Editing a minibinder against phage antitermination protein Q

The site on antitermination protein Q from Psychromonas posed a mixed chemical problem. Its helices presented a tryptophan and leucines among small polar groups and glutamates, while an adjoining loop offered a methionine and open backbone. A binder had to cover the greasy surfaces without leaving their polar neighbours short of partners.

Target sequence: MSLNSNTCWLLSQWSIWARVGRAVPNGYGESPMFKEVAAKITKPNIMITDDEAMQIDAILAKLNVRDAEMAKAVVTYHFSNGNASHVARVLSYDAKKKINRKRADVLVKAGTAWVDACLFMNEVA

Starting minibinder, 93 residues: SEYRRLLREFRERIERLKEYYLNASDPVEAVKALLWLLRSFFRRIRGMSVSEEKVEALRKLIREIEEKEEEGPPSREEAEELFERAREILKAQ

All structures and effects came from comparing computed models, and none was measured. At the start, binder helix 1 ran along target loop residues N45 to M47, and helix 2 lay across target N6, W9, L10 and E52. Each mutant was made from, and compared with, the best design so far, called the parent sequence.

E29D was predicted to render the binder much less potent at binding the target. Binder E29, in helix 2, had only grazed target W9, yet shortening it by one methylene left the complex without a reliable model. So slight a contact did not explain the loss.

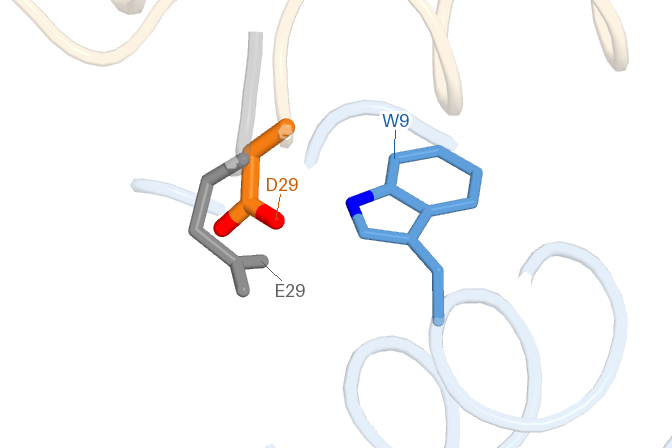
E29D beside target W9, with the old side chain gray, the new one orange and the target residue blue. The close-ups each come from a single predicted structure, whose polar contacts are dashed; the text goes by what most predictions agree on, which may be fewer bonds.

R13P/E29T likely made a much looser binder than the parent sequence, according to the prediction. Binder R13 in helix 1 had formed a salt bridge with target E52, and the mutant could not be placed with confidence. Proline removes the charge and can disrupt a helix, but its effect was not separable from that of threonine at position 29.

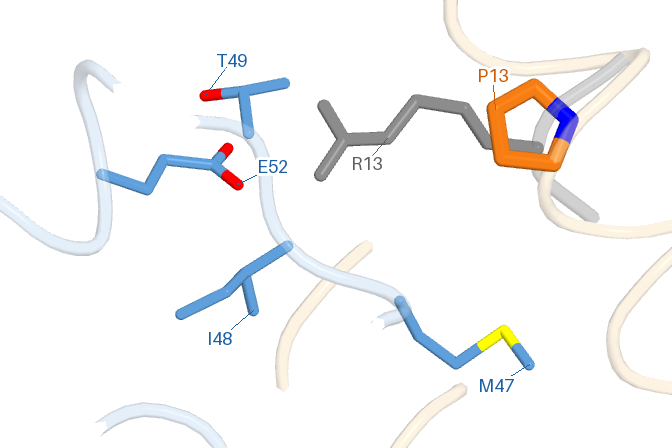
R13P laid onto the parent's pose, with target M47, I48, T49 and E52.

For the F42R mutant, computed binding was stronger than that of the parent sequence. Binder F42 in helix 2 had made no lasting contact with the target, whereas arginine formed a salt bridge with target E123. Binder R43 stopped resting against that glutamate, but binder Y21 gained contact with target M47, and binder W36 added a hydrogen bond to target E52 and contact with L119. The long cationic side chain seemed to put an idle position to use, and F42R was carried forward.

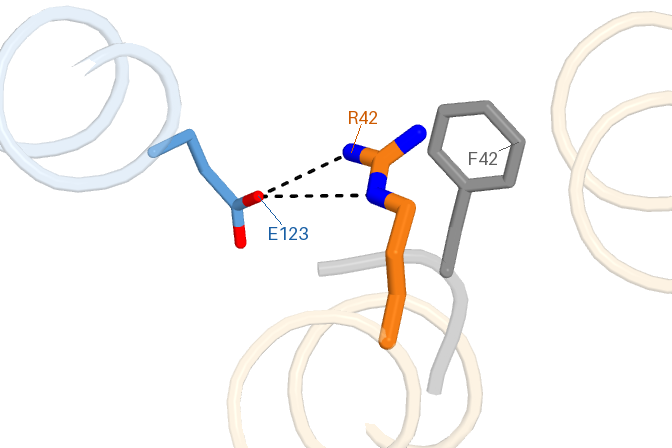
F42R with target E123.

R13K rendered the binder far less potent at binding in the model. Binder R13 had lain against target T49 while pairing with E52, and lysine gave no dependable binding arrangement. Since the charge was kept, the reach or forked hydrogen bonding of arginine's guanidinium group probably mattered.

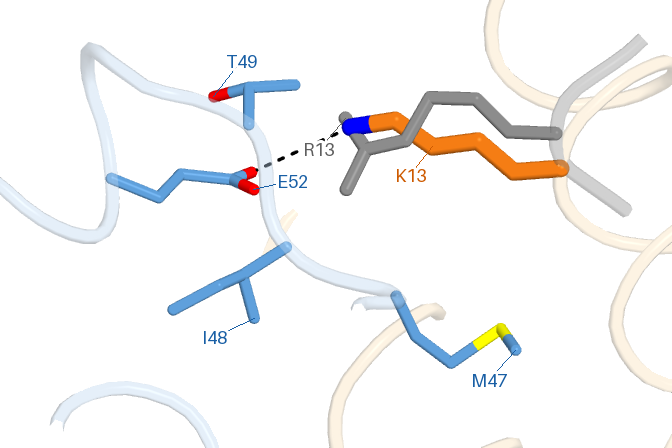
R13K with target M47, I48, T49 and E52.

E29Q was expected to make the binder looser than the parent sequence. In this parent, binder E29 hydrogen bonded to target W9, but glutamine only brushed it. Binder Y21 and K32 also lost their packing on target M47 and W9, respectively, although binder R16 gained contacts with the target loop. The neutral amide may have been a poorer partner for the indole NH in this setting.

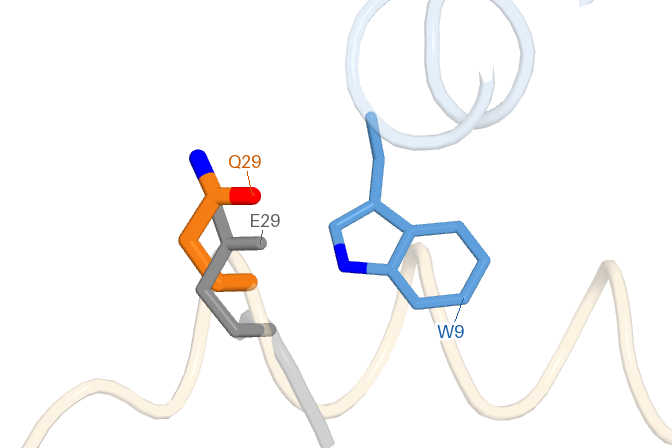
E29Q with target W9.

The L17N/E29N mutant had stronger predicted binding than the parent sequence. In helix 1, binder N17 rested on target M47 as leucine had, while N29 gave up the hydrogen bond to target W9 and scarcely touched it. Binder R16 gained a hydrogen bond to the backbone of target I46 and contact with M47. E29Q had produced those same gains, but here they came without lost packing elsewhere, which may have made the difference. Neither edit could be credited alone, and both were kept.

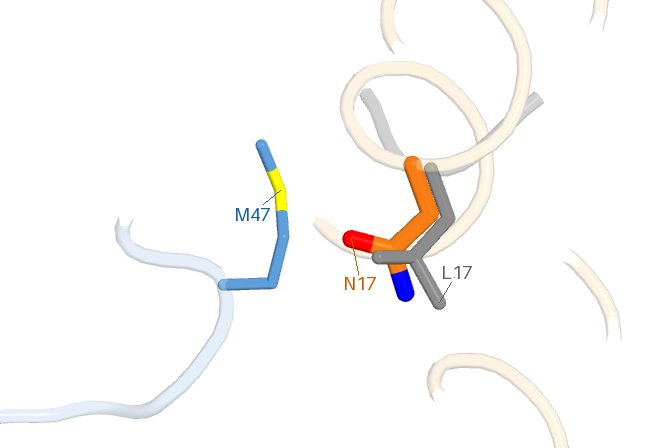
L17N with target M47.

K32W/W36M was computed to leave the binder much less potent at binding. Binder K32 had contacted target S5, N6 and W9, and binder W36, a helical turn away, had covered target W9 and L10 while hydrogen bonding to E52. No trustworthy complex emerged for the mutant. Crowding at position 32, loss of the ring and its NH at position 36, or both could have been responsible.

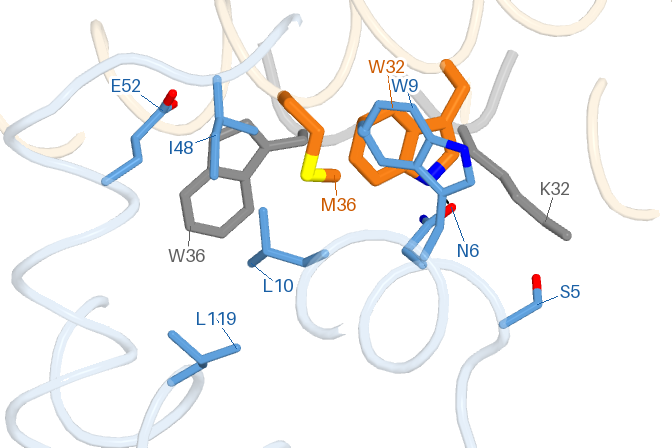
K32W/W36M with target S5, N6, W9, L10, I48, E52 and L119.

K32N likely made a tighter binder, as modelled against the parent sequence. Asparagine preserved the hydrogen bond to target S5 and the one from the binder backbone to target N6, and it stayed against W9. It also bonded to the backbone of N6, and packed on that residue in place of S5. A short amide, able to both donate and accept, appeared to fit this polar patch better than flexible lysine. K32N joined the parent sequence.

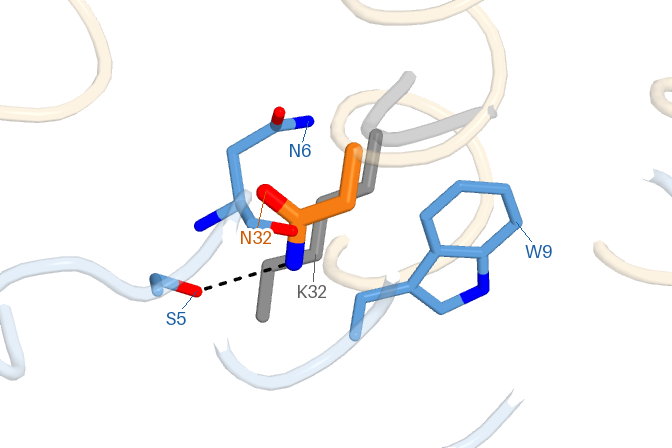
K32N with target S5, N6 and W9.

For E70V, predicted binding was about on par with that of the parent sequence. Binder E70 in helix 3 had only skimmed target M1, and valine made no persistent contact, suggesting a position peripheral to the interface. The edit was not retained.

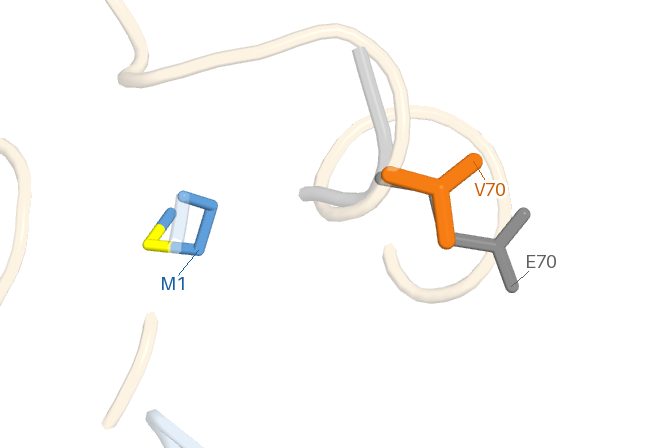
E70V with target M1.

W36Y was predicted to render the binder much less potent at binding. Tyrosine still lay against target W9, L10 and E52, hydrogen bonded to E52 and even reached I48. However, contact with target L119 disappeared, as did the hydrogen bond from binder S40 to E52. The smaller ring, with its donor in a different place, probably matched this surface less closely than indole.

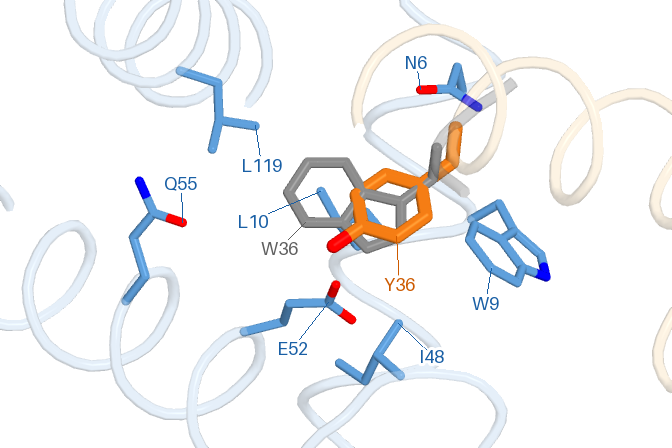
W36Y among target residues including W9, L10, I48, E52 and L119.

S40Y made the binder far looser in the prediction. Binder S40 in helix 2 had hydrogen bonded to target E52, whereas tyrosine merely leaned on it, and binder W36 lost touch with target L119. New contacts from binder R39 to target E123 and from binder R46 to the backbone of target A125 did not compensate. The bulky ring presumably carried its hydroxyl too far out to replace serine's.

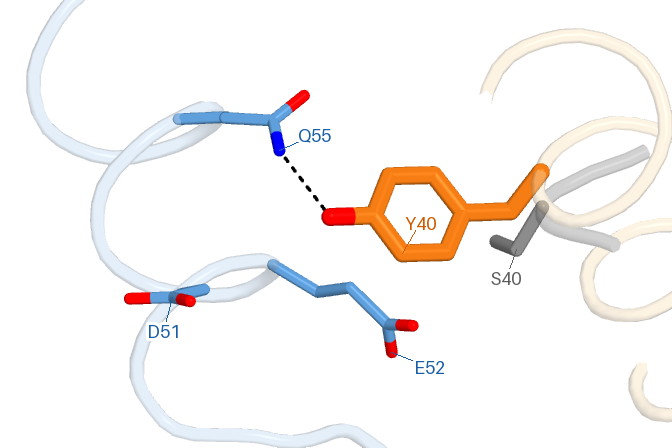
S40Y with target D51, E52 and Q55.

The R42F mutant, which restored the starting residue, had weaker computed binding than the parent sequence. Phenylalanine again found no steady partner, the position's salt bridge to target E123 was gone, and binder S40 lost its bond to target E52. This reversal supported the value of arginine here in a second sequence background.

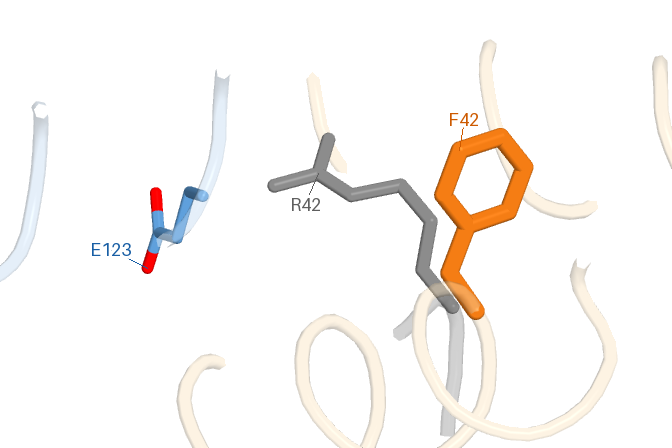
R42F with target E123.

Y20F/R39A was expected to leave the binder much less potent at binding. In helix 1, binder F20 still sat against target N45 and M47 but lacked the hydroxyl for a hydrogen bond to N45. In helix 2, alanine gave up the bond from binder R39 to target N6 and only grazed E123. Each edit removed a polar link, so the cost could not be assigned to either alone.

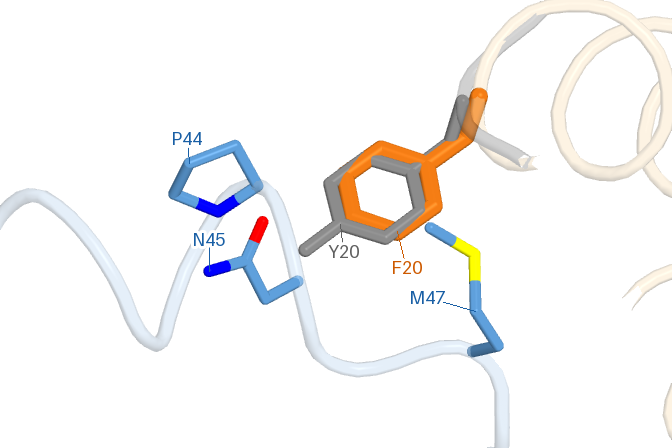
Y20F with target P44, N45 and M47.

W36Q likely made a much looser binder, going by the model. The parent's tryptophan had spanned target W9, L10, E52 and L119, and with glutamine the binder had no convincing placement. Glutamine can donate a hydrogen bond, so a donor without a broad ring appeared insufficient.

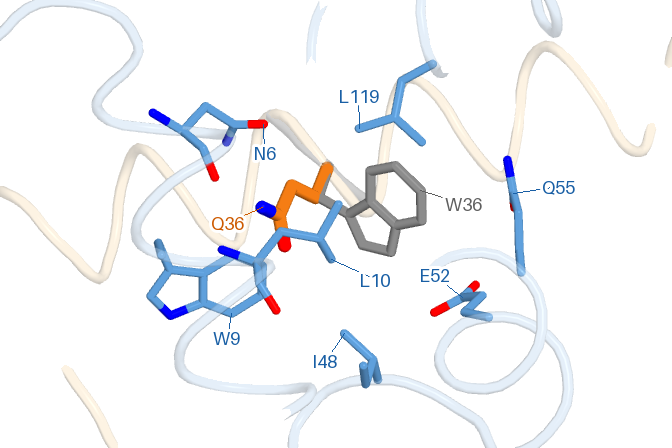
W36Q laid onto the parent's pose, among target residues including W9, L10, E52 and L119.

For W36H/S49P, modelled binding was weaker than that of the parent sequence. Histidine kept the hydrogen bond to target E52 and the packing on W9 and L10 but, like tyrosine, exchanged L119 for I48. Binder loop position 49 had no regular target contact before or after. The smaller ring was the likelier cause, although an effect of proline on the loop could not be excluded.

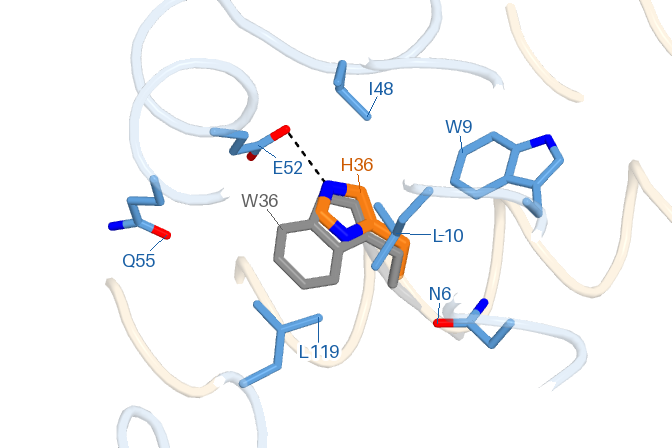
W36H among target residues including W9, L10, I48, E52 and L119.

E70F was predicted to leave the binder about equally potent at binding. The faint contact between binder E70 and target M1 vanished, and phenylalanine, like valine, found nothing on the target to settle against. The parent sequence stayed as it was.

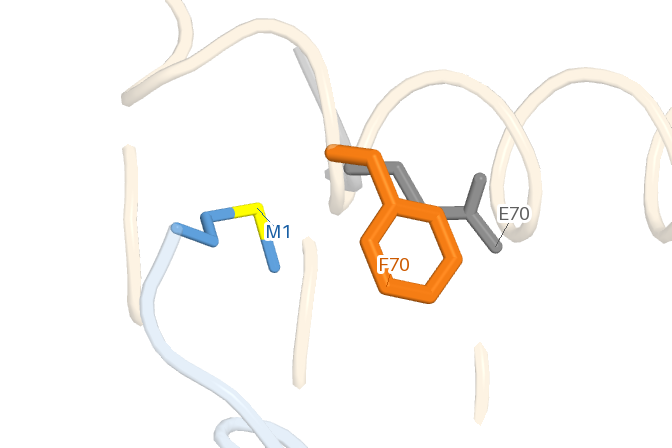
E70F with target M1.

A33L was computed to make the binder much looser. The methyl group of binder A33, in helix 2, had sat directly against target W9, and leucine yielded no credible complex. There was probably too little room beside the indole for a larger, branched side chain.

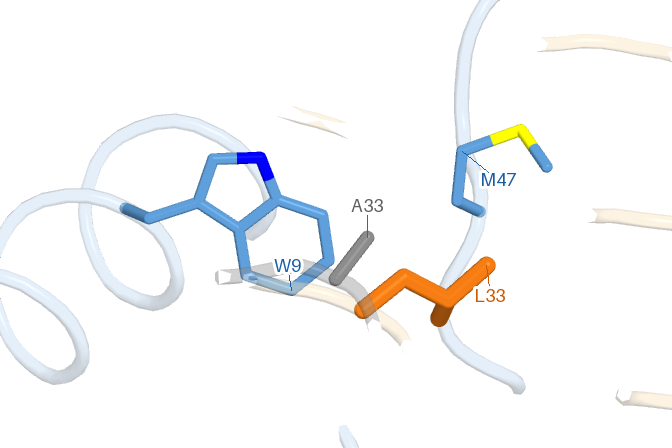
A33L with target W9 and M47.

The N29E/W36Q mutant had far weaker predicted binding than the parent sequence. Binder N29 and W36 had both rested on target W9 in this parent, and the mutant's position on the target was uncertain. W36Q alone had done the same, so restoring glutamate at position 29 evidently did not make up for the missing indole.

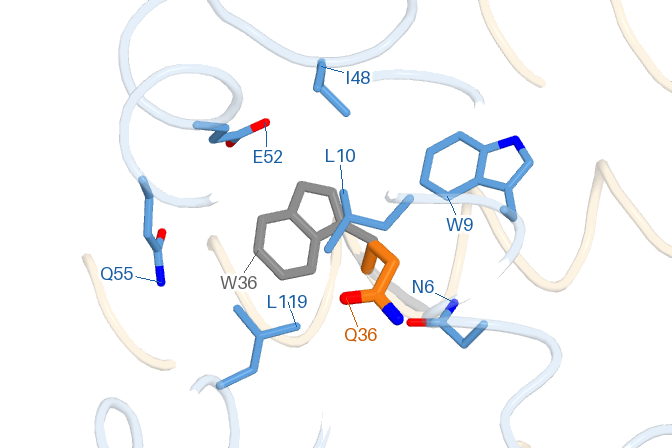
W36Q from the double mutant laid onto the parent's pose, among target residues including W9, L10, E52 and L119.

The best design overall was L17N/E29N/K32N/F42R. Its interface was modelled with confidence, and its predicted binding was far stronger than that of the starting design.

Final sequence: SEYRRLLREFRERIERNKEYYLNASDPVNAVNALLWLLRSFRRRIRGMSVSEEKVEALRKLIREIEEKEEEGPPSREEAEELFERAREILKAQ

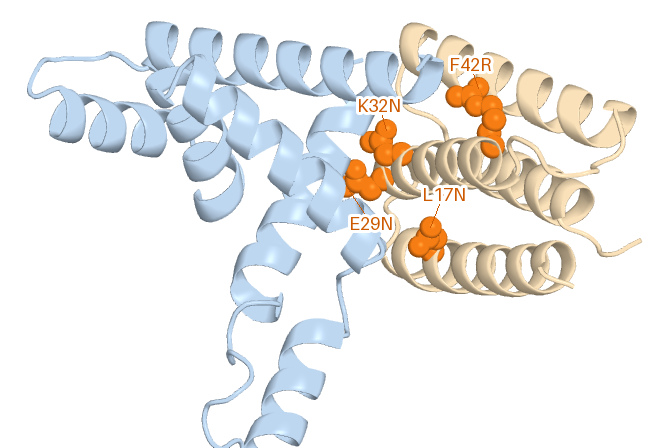
The final complex, with the target pale blue, the binder pale orange and the side chains of L17N/E29N/K32N/F42R as orange spheres.

Taken together, the predictions favored an interface centred on binder W36, whose indole covered target W9, L10 and L119 while hydrogen bonding to E52. Around it they favored small side chains, with alanine at binder position 33 against target W9 and serine at 40 bonded to target E52. Arginines at binder positions 13 and 42 suited target E52 and E123, and asparagine at 32 suited target S5 and N6. Binder R16, Y20 and Y21 held the target loop. Asparagines at 17 and 29 were supported only as a pair, as was keeping Y20 and R39. The predictions argued against replacing W36, adding bulk at 33 or 40, substituting even lysine at 13, or placing aspartate or glutamine at 29, and they showed no benefit from hydrophobic side chains at 70.